Engineer: The target is endoribonuclease L-PSP from Nitrobacteraceae, possibly just one domain of it, and the binder is a nanobody, numbered sequentially along its chain.

Target sequence: MSSQSAAAAGFSNAVEVRGPQRTLYIAGQVASFDDGRIPGNIEAQCHLIWDKIEKLLQDATMTLSDVVKTTVFLTSADDVDAFRRVRAQRLGDVKPASTLVVVSALVRPEFRVEIEAIASKAE

Starting nanobody: QVQLQESGGGLVQPGGSLRLSCAASGSISRFEYLGWYRQAPGKQRELVAAILRYGSTDYADSVKGRFTISRDNAKNTVYLQMNSLKPEDTAVYYCTAINSRDDTSYWGQGTQVTVSS

In silico complex, binder last:
Amino acid sequence: MSSQSAAAAGFSNAVEVRGPQRTLYIAGQVASFDDGRIPGNIEAQCHLIWDKIEKLLQDATMTLSDVVKTTVFLTSADDVDAFRRVRAQRLGDVKPASTLVVVSALVRPEFRVEIEAIASKAE
Amino acid sequence: QVQLQESGGGLVQPGGSLRLSCAASGSISRFEYLGWYRQAPGKQRELVAAILRYGSTDYADSVKGRFTISRDNAKNTVYLQMNSLKPEDTAVYYCTAINSRDDTSYWGQGTQVTVSS
């Protein structure tokens, strides 16, 4: 996929980081609230995960614009379009390098998406 | 500290309608999750409908097409419009919310809905 086609799809083929950096490794986030509730709707699950990632970034004095890499696990190919819509809405012009795969299962059957991320910010 | 107060429950005939309201004592614009659960005697509490911060909704299969959840942030109120009511909808209905900032859960005291001929 060309870099122009990747940017239109909401990601970059590569992201280069130079110089001294603070790097935040974000564990895979899943769509559960602390009390154990899991939204059933795939777009709701995606939004909750981006909210969790934003909160982790804020705790490190970063924003979504600092995300350089994501890895996305879906349990159904039917959810790819919904995931991409929500990513476009949440990331806007931010284009991390991205891997998206469809897996047979996540750790709980109610989870339809999991996203891990790496963020980097110049010192 | 948010308090949730349900209203609009009552007795209704099968096929009828009710509108439940849940008034919050504070702003609901920051909640990740606003919803309604119900509990019939001898059964576990179950999801009826939820609306999330970005507008996505969840409905139990048994209420899809009959119930509609909505929110009015200016009035700090969430609504459940219940149409085509069935005896199986008889339950105590609880309003619930989850705060986006700290994931604190809030529950109302419940309002009884009874659907009987």

Where is the site?

Analyst: It spans a loop, running from target Phe33 to Asn41, and neighbouring helices. All structures and binding effects here are calculated, not measured.

Engineer: Binder Tyr33, in CDR1, rests against target Phe33 and Arg37. Does Y33E enhance binding?

Analyst: No, predicted binding falls sharply, with no reliable pose. Glutamate might pair with arginine, but it probably cannot replace the ring's broad packing surface.

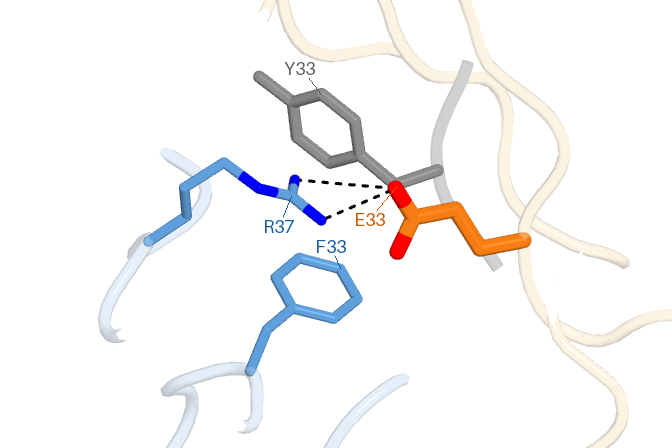
Y33E beside target Phe33 and Arg37, with the old side chain gray, the new one orange and target residues blue. Each close-up shows one of several predicted models, with close polar atoms joined by dashes; the text counts only contacts that most of the models share.

Engineer: Binder Ser105, in CDR3, hydrogen-bonds to target Asp35. What's the verdict on S105R?

Analyst: Unfavorable: much weaker predicted binding and no settled pose. Arginine may be too long here, or repelled by target Arg37.

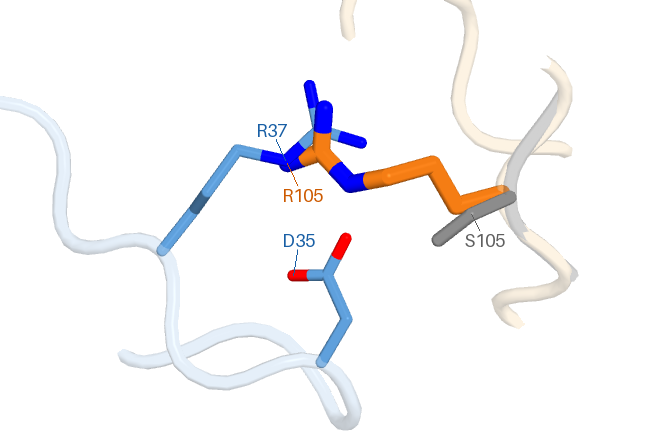
S105R, overlaid on the parent pose, near target Asp35 and Arg37.

Engineer: Binder Arg53, in CDR2, forms a salt bridge with target Asp51 near target Arg90. CDR3's Asp103 lies against the like-charged target Asp34. What happens with R53Y+D103L?

Analyst: Predicted binding decreases greatly, and placement becomes uncertain. Losing the salt bridge could explain it, but the two substitutions aren't separated.

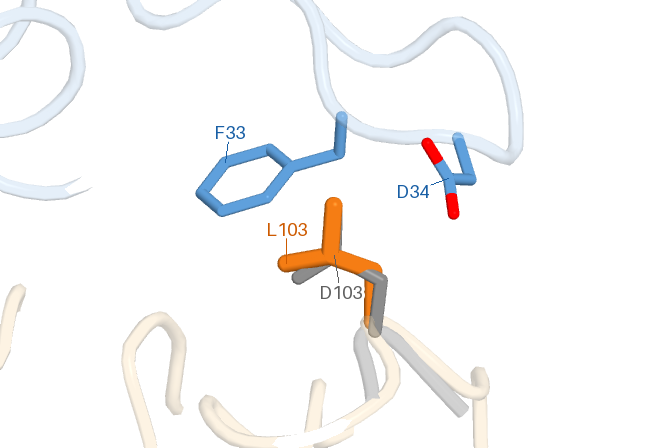
D103L, overlaid on the parent pose, near target Phe33 and Asp34.

Engineer: Binder Leu52, in CDR2, touches target Ala44, while CDR3's Thr96 hydrogen-bonds to target Arg37. Does L52V+T96Y enhance binding?

Analyst: No, the mutant is predicted to bind far worse and has no dependable pose. Valine may fall short, tyrosine may crowd the target loop, or both.

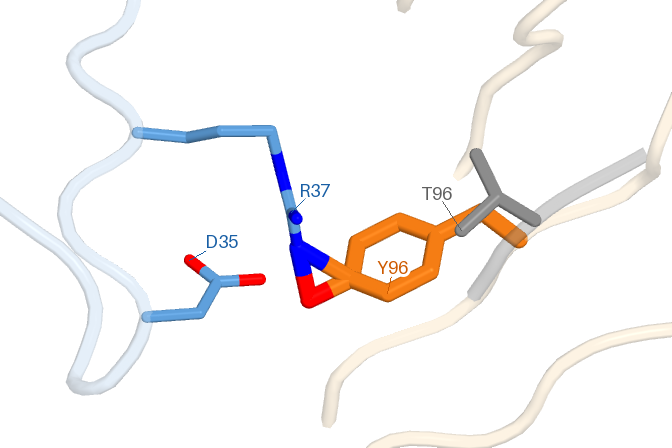
T96Y near target Asp35 and Arg37.

Engineer: What's the verdict on Y33M+S105R, replacing the ring against target Phe33 and Arg37 and the hydroxyl bonded to target Asp35?

Analyst: Unfavorable: far weaker computed binding, without a trustworthy pose. S105R does that alone, so this says little about methionine.

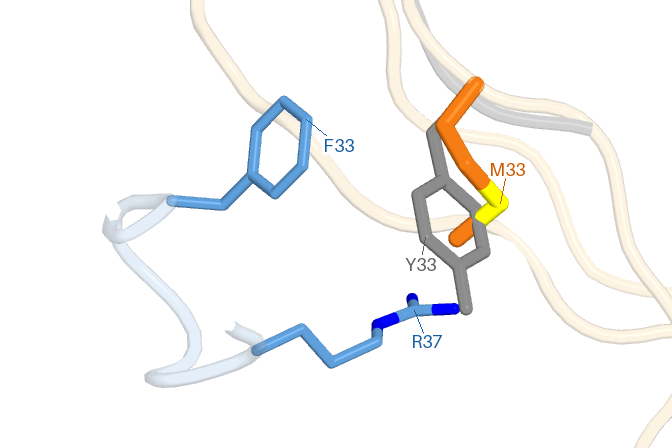
Y33M, overlaid on the parent pose, near target Phe33 and Arg37.

Engineer: What happens if L52S replaces the leucine against target Ala44?

Analyst: Predicted binding decreases. Serine only grazes Ala44, though binder Asp103 gains a hydrogen bond to the target's Asp34 backbone. This spot seems to need nonpolar bulk.

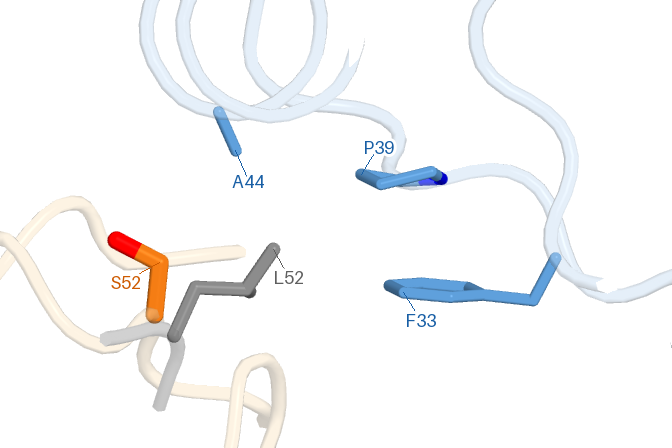
L52S near target Phe33, Pro39 and Ala44.

Engineer: Does R53L, replacing the salt-bridge partner of target Asp51, enhance binding?

Analyst: No, predicted binding drops steeply, and no convincing pose remains. The bridge apparently outweighs any repulsion from target Arg90, which also fits the R53Y result.

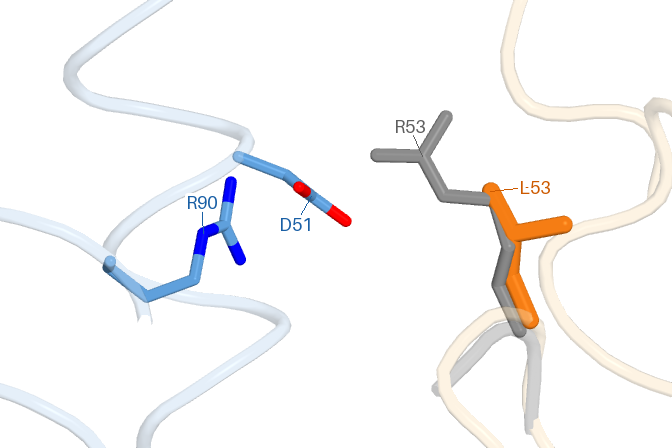
R53L near target Asp51 and Arg90.

Engineer: What's the verdict on D103F, at the aspartate lying against target Asp34?

Analyst: Favorable: stronger predicted binding, so this becomes the parent sequence. The ring packs against target Phe33, Lys52 and Lys55. It probably helps both by removing charge repulsion and by covering an aromatic ring and the lysines' hydrocarbon stems.

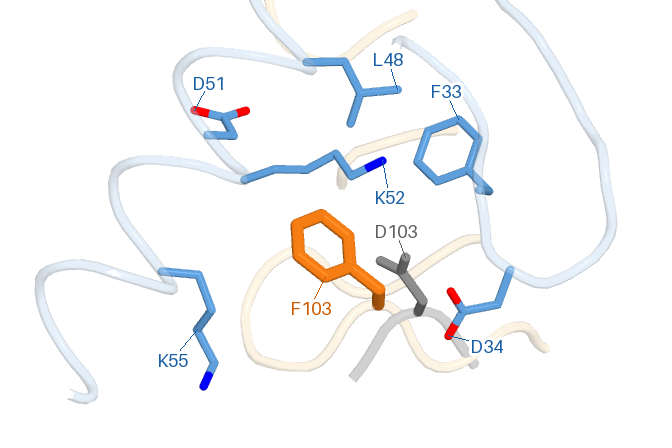
D103F among target Phe33, Asp34, Leu48, Asp51, Lys52 and Lys55.

Engineer: Binder Tyr54, in CDR2, lies against target His47 and Asp51 and hydrogen-bonds to target Asp51 and Arg90. What happens with Y54R+F103L, which also replaces the new ring?

Analyst: Predicted binding decreases greatly. Binder Arg54 bonds to target His47 and pairs with Asp51, but sits near the target's positive Arg90. Binder Leu103 merely brushes target Asp34. Either repulsion or lost ring packing could be responsible.

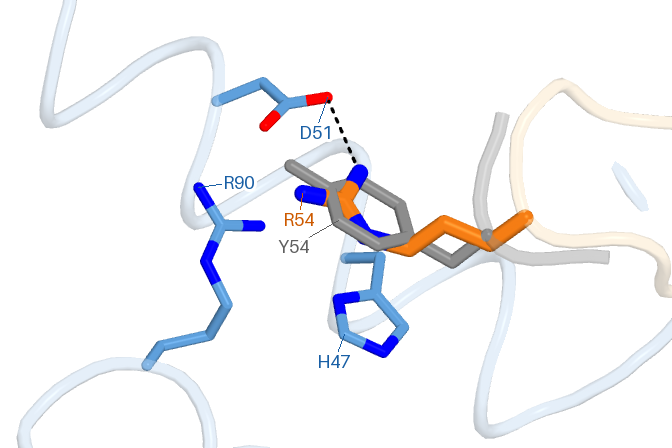
Y54R near target His47, Asp51 and Arg90.

Engineer: Binder Tyr33 still contacts target Phe33 and Arg37. Does Y33E enhance binding in this parent sequence?

Analyst: No, predicted binding again plunges, with no reliable pose. Binder Phe103 apparently cannot compensate for the missing tyrosine.

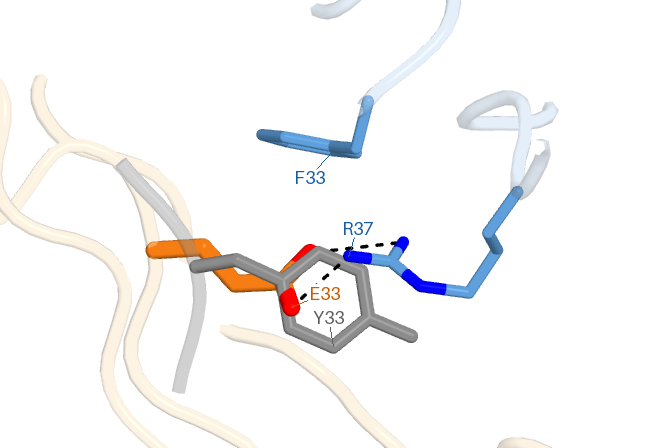
Y33E beside target Phe33 and Arg37.

Engineer: CDR1's Glu32 touches target Phe33 and the like-charged Asp51, and CDR3's Ile98 touches target Phe33 and Arg37. What's the verdict on E32I+I98V?

Analyst: Unfavorable: much weaker predicted binding. Binder Ile32 makes only glancing contacts, and binder Val98 and Tyr33 both lose target Arg37. Looser packing may be the cause, though neither substitution is isolated.

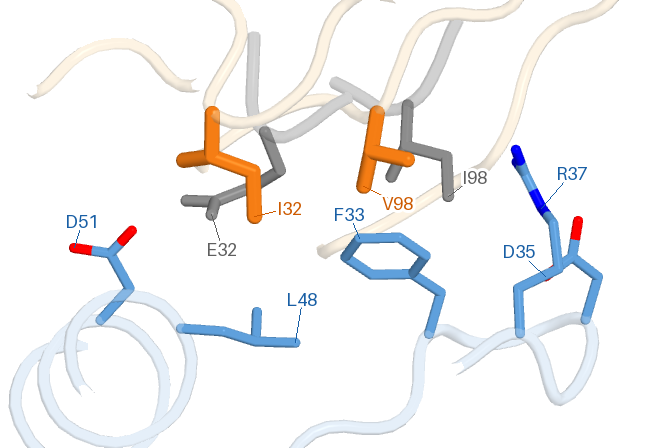
E32I+I98V near target Phe33, Asp35, Arg37, Leu48 and Asp51.

Engineer: Binder Tyr33 and Thr96 both press against target Arg37, and the threonine also hydrogen-bonds to it. What happens with Y33M+T96S?

Analyst: Predicted binding decreases greatly. Methionine keeps contact with target Phe33 and serine keeps the hydrogen bond, but neither packs against target Arg37. That arginine seems to need covering as well as bonding.

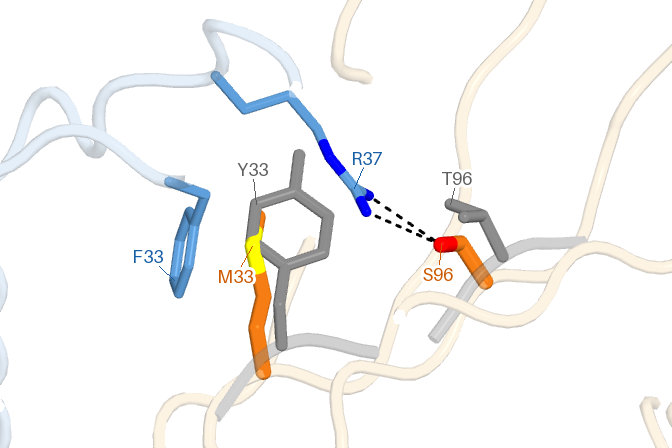
Y33M+T96S beside target Phe33 and Arg37.

Engineer: Binder Asp58, in CDR2, touches target Pro39 and hydrogen-bonds to the target's Gly40 backbone. Does D58S enhance binding?

Analyst: No, it reduces predicted binding. Serine makes no lasting target contact, probably because it is too short to reach the backbone as the carboxylate does.

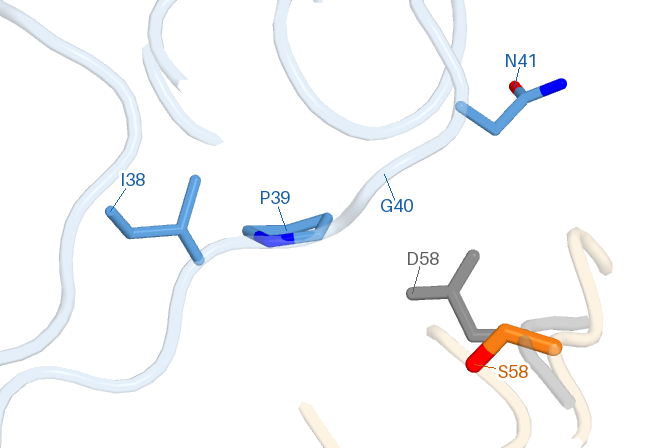
D58S near target Ile38, Pro39, Gly40 and Asn41.

Engineer: Binder Glu32 sits by target Phe33 and Asp51, and binder Phe103 by target Phe33, Lys52 and Lys55. What's the verdict on E32H+F103Q?

Analyst: Unfavorable: weaker predicted binding. Histidine hydrogen-bonds to target Asp51 and glutamine to the target's Asp34 backbone, but the lysine contacts disappear. The new bonds may not make up for losing the phenyl ring.

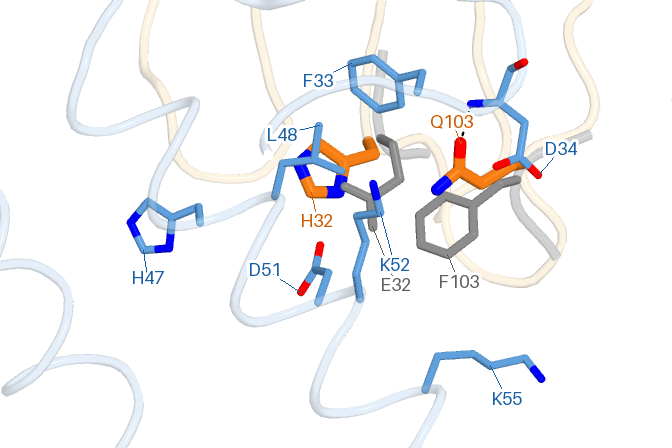
E32H+F103Q near target Phe33, Asp34, Leu48, Asp51, Lys52 and Lys55.

Engineer: Binder Leu52 now touches target Pro39 and Ala44. What happens with L52F?

Analyst: Predicted binding increases, and this mutant becomes the parent sequence. Phenylalanine keeps both contacts, while binder Ser56 and Asp58 gain hydrogen bonds to target Asn41 and binder Tyr54 loses target Asp51. The larger side chain probably fills this nonpolar spot better, consistent with serine's poorer showing.

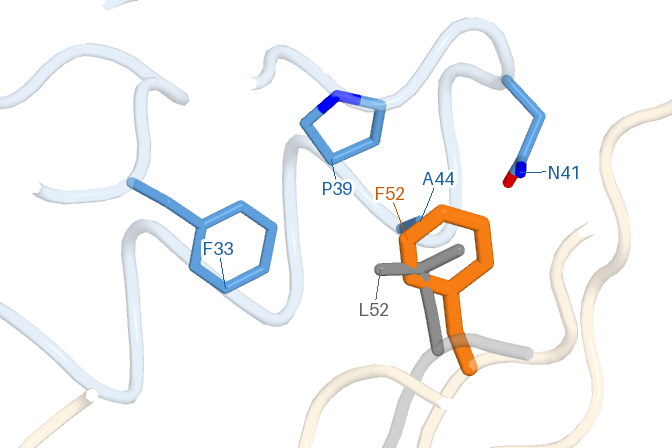
L52F near target Phe33, Pro39, Asn41 and Ala44.

Engineer: CDR1's Arg30 has no stable target contact, and binder Glu32 touches target Phe33 near the target's acidic Asp51. Does R30S+E32V enhance binding?

Analyst: Yes, it enhances predicted binding, and both substitutions join the parent sequence. Valine keeps the Phe33 contact without the repulsion, while serine stays off the target. Charge relief is plausible but unproven, since neither substitution appears alone and earlier pairs removing Glu32 fare worse.

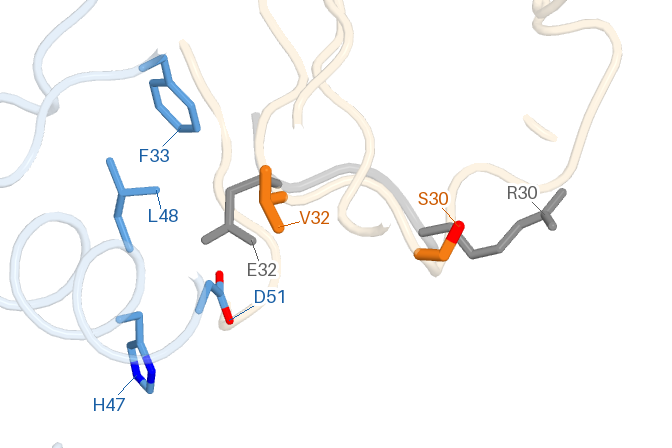
R30S+E32V with target Phe33, His47, Leu48 and Asp51.

Engineer: What's the verdict on I98L, at the isoleucine against target Phe33 and Arg37?

Analyst: Unfavorable: far weaker predicted binding. Leucine keeps target Phe33 but loses Arg37, as valine does, and binder Ser56 and Thr57 lose their bonds to target Asn41. Leucine and isoleucine are the same size, so shape probably matters.

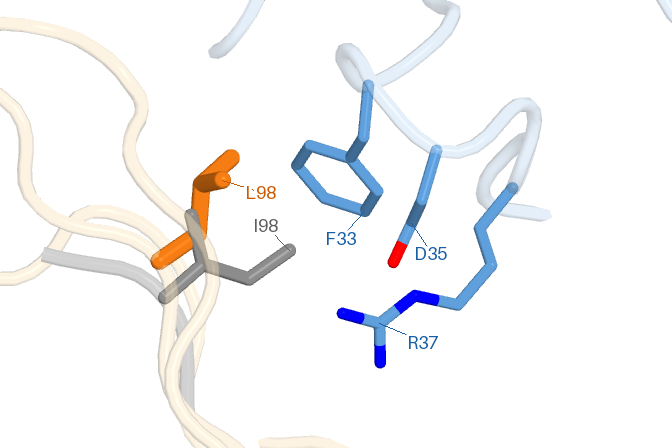
I98L near target Phe33, Asp35 and Arg37.

Engineer: Binder Asp58 hydrogen-bonds to target Gly40 and Asn41, while CDR3's Arg101 just skims target Lys55. What happens with D58F+R101K?

Analyst: Predicted binding decreases greatly, and the nanobody docks differently. Binder Phe58 meets target Gln89, and the backbone of binder Lys101 bonds to target Arg37. Losing the aspartate's anchoring is the likelier cause, given D58S.

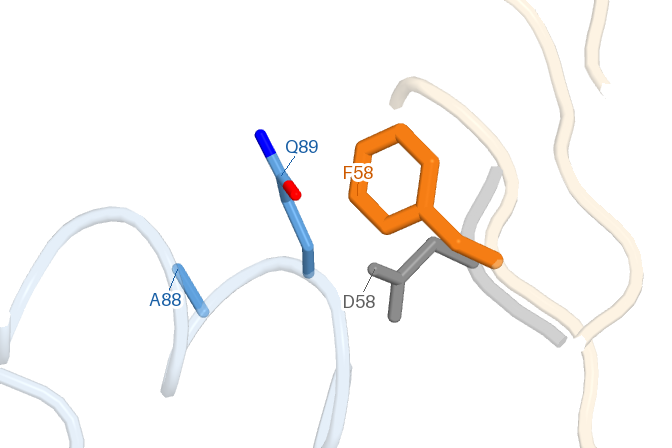
D58F near target Ala88 and Gln89, with the old binder overlaid on the new pose.

Engineer: Binder Ser105 now only lightly touches target Asp35 and Arg37. Does S105R enhance binding here?

Analyst: No, predicted binding falls sharply, again without a credible pose. Serine's slight contacts don't explain that, so arginine's bulk or charge is the suspect.

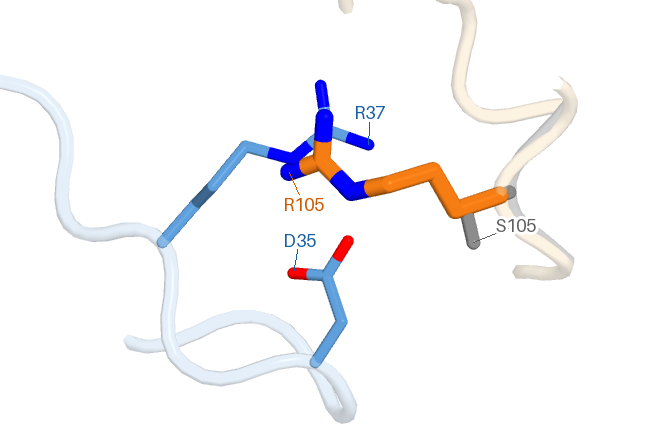
S105R, overlaid on the parent pose, near target Asp35 and Arg37.

Engineer: Which design is best overall?

Analyst: The one carrying R30S+E32V+L52F+D103F. It has a confidently modelled interface and is predicted to bind far better than the start.

Final nanobody: QVQLQESGGGLVQPGGSLRLSCAASGSISSFVYLGWYRQAPGKQRELVAAIFRYGSTDYADSVKGRFTISRDNAKNTVYLQMNSLKPEDTAVYYCTAINSRDFTSYWGQGTQVTVSS

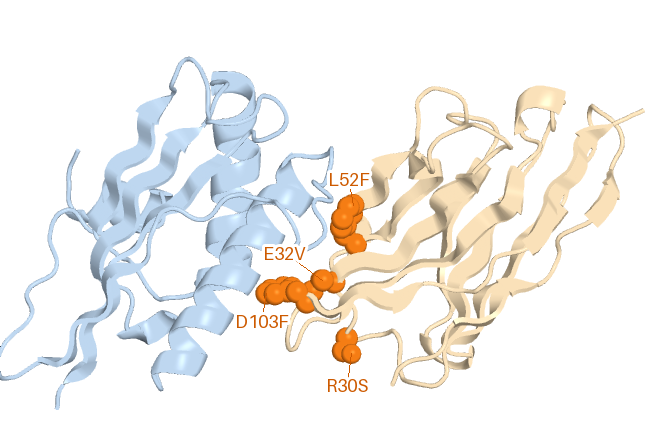
The final complex, with the target pale blue, the binder pale orange and the changed side chains as orange spheres.

Engineer: What does this target want from a binder?

Analyst: The predictions favor close packing around target Phe33 and Arg37, with binder Tyr33 and Ile98 covering both and Thr96 and framework Tyr37 meeting the arginine. They favor phenylalanine at binder position 52, against target Pro39 and Ala44, and at 103, against target Phe33, Leu48, Asp51 and Lys52. Valine appears to suit binder position 32, though that evidence comes from a pair.

The favored polar anchors are binder Arg53 for target Asp51 and binder Asp58 for target Gly40 and Asn41, with binder Tyr54 lying against target His47 and Arg90. The predictions argue against glutamate at binder position 33, serine at 52, leucine at 98, arginine at 105, aspartate at 103 beside target Asp34, and giving up either charged anchor.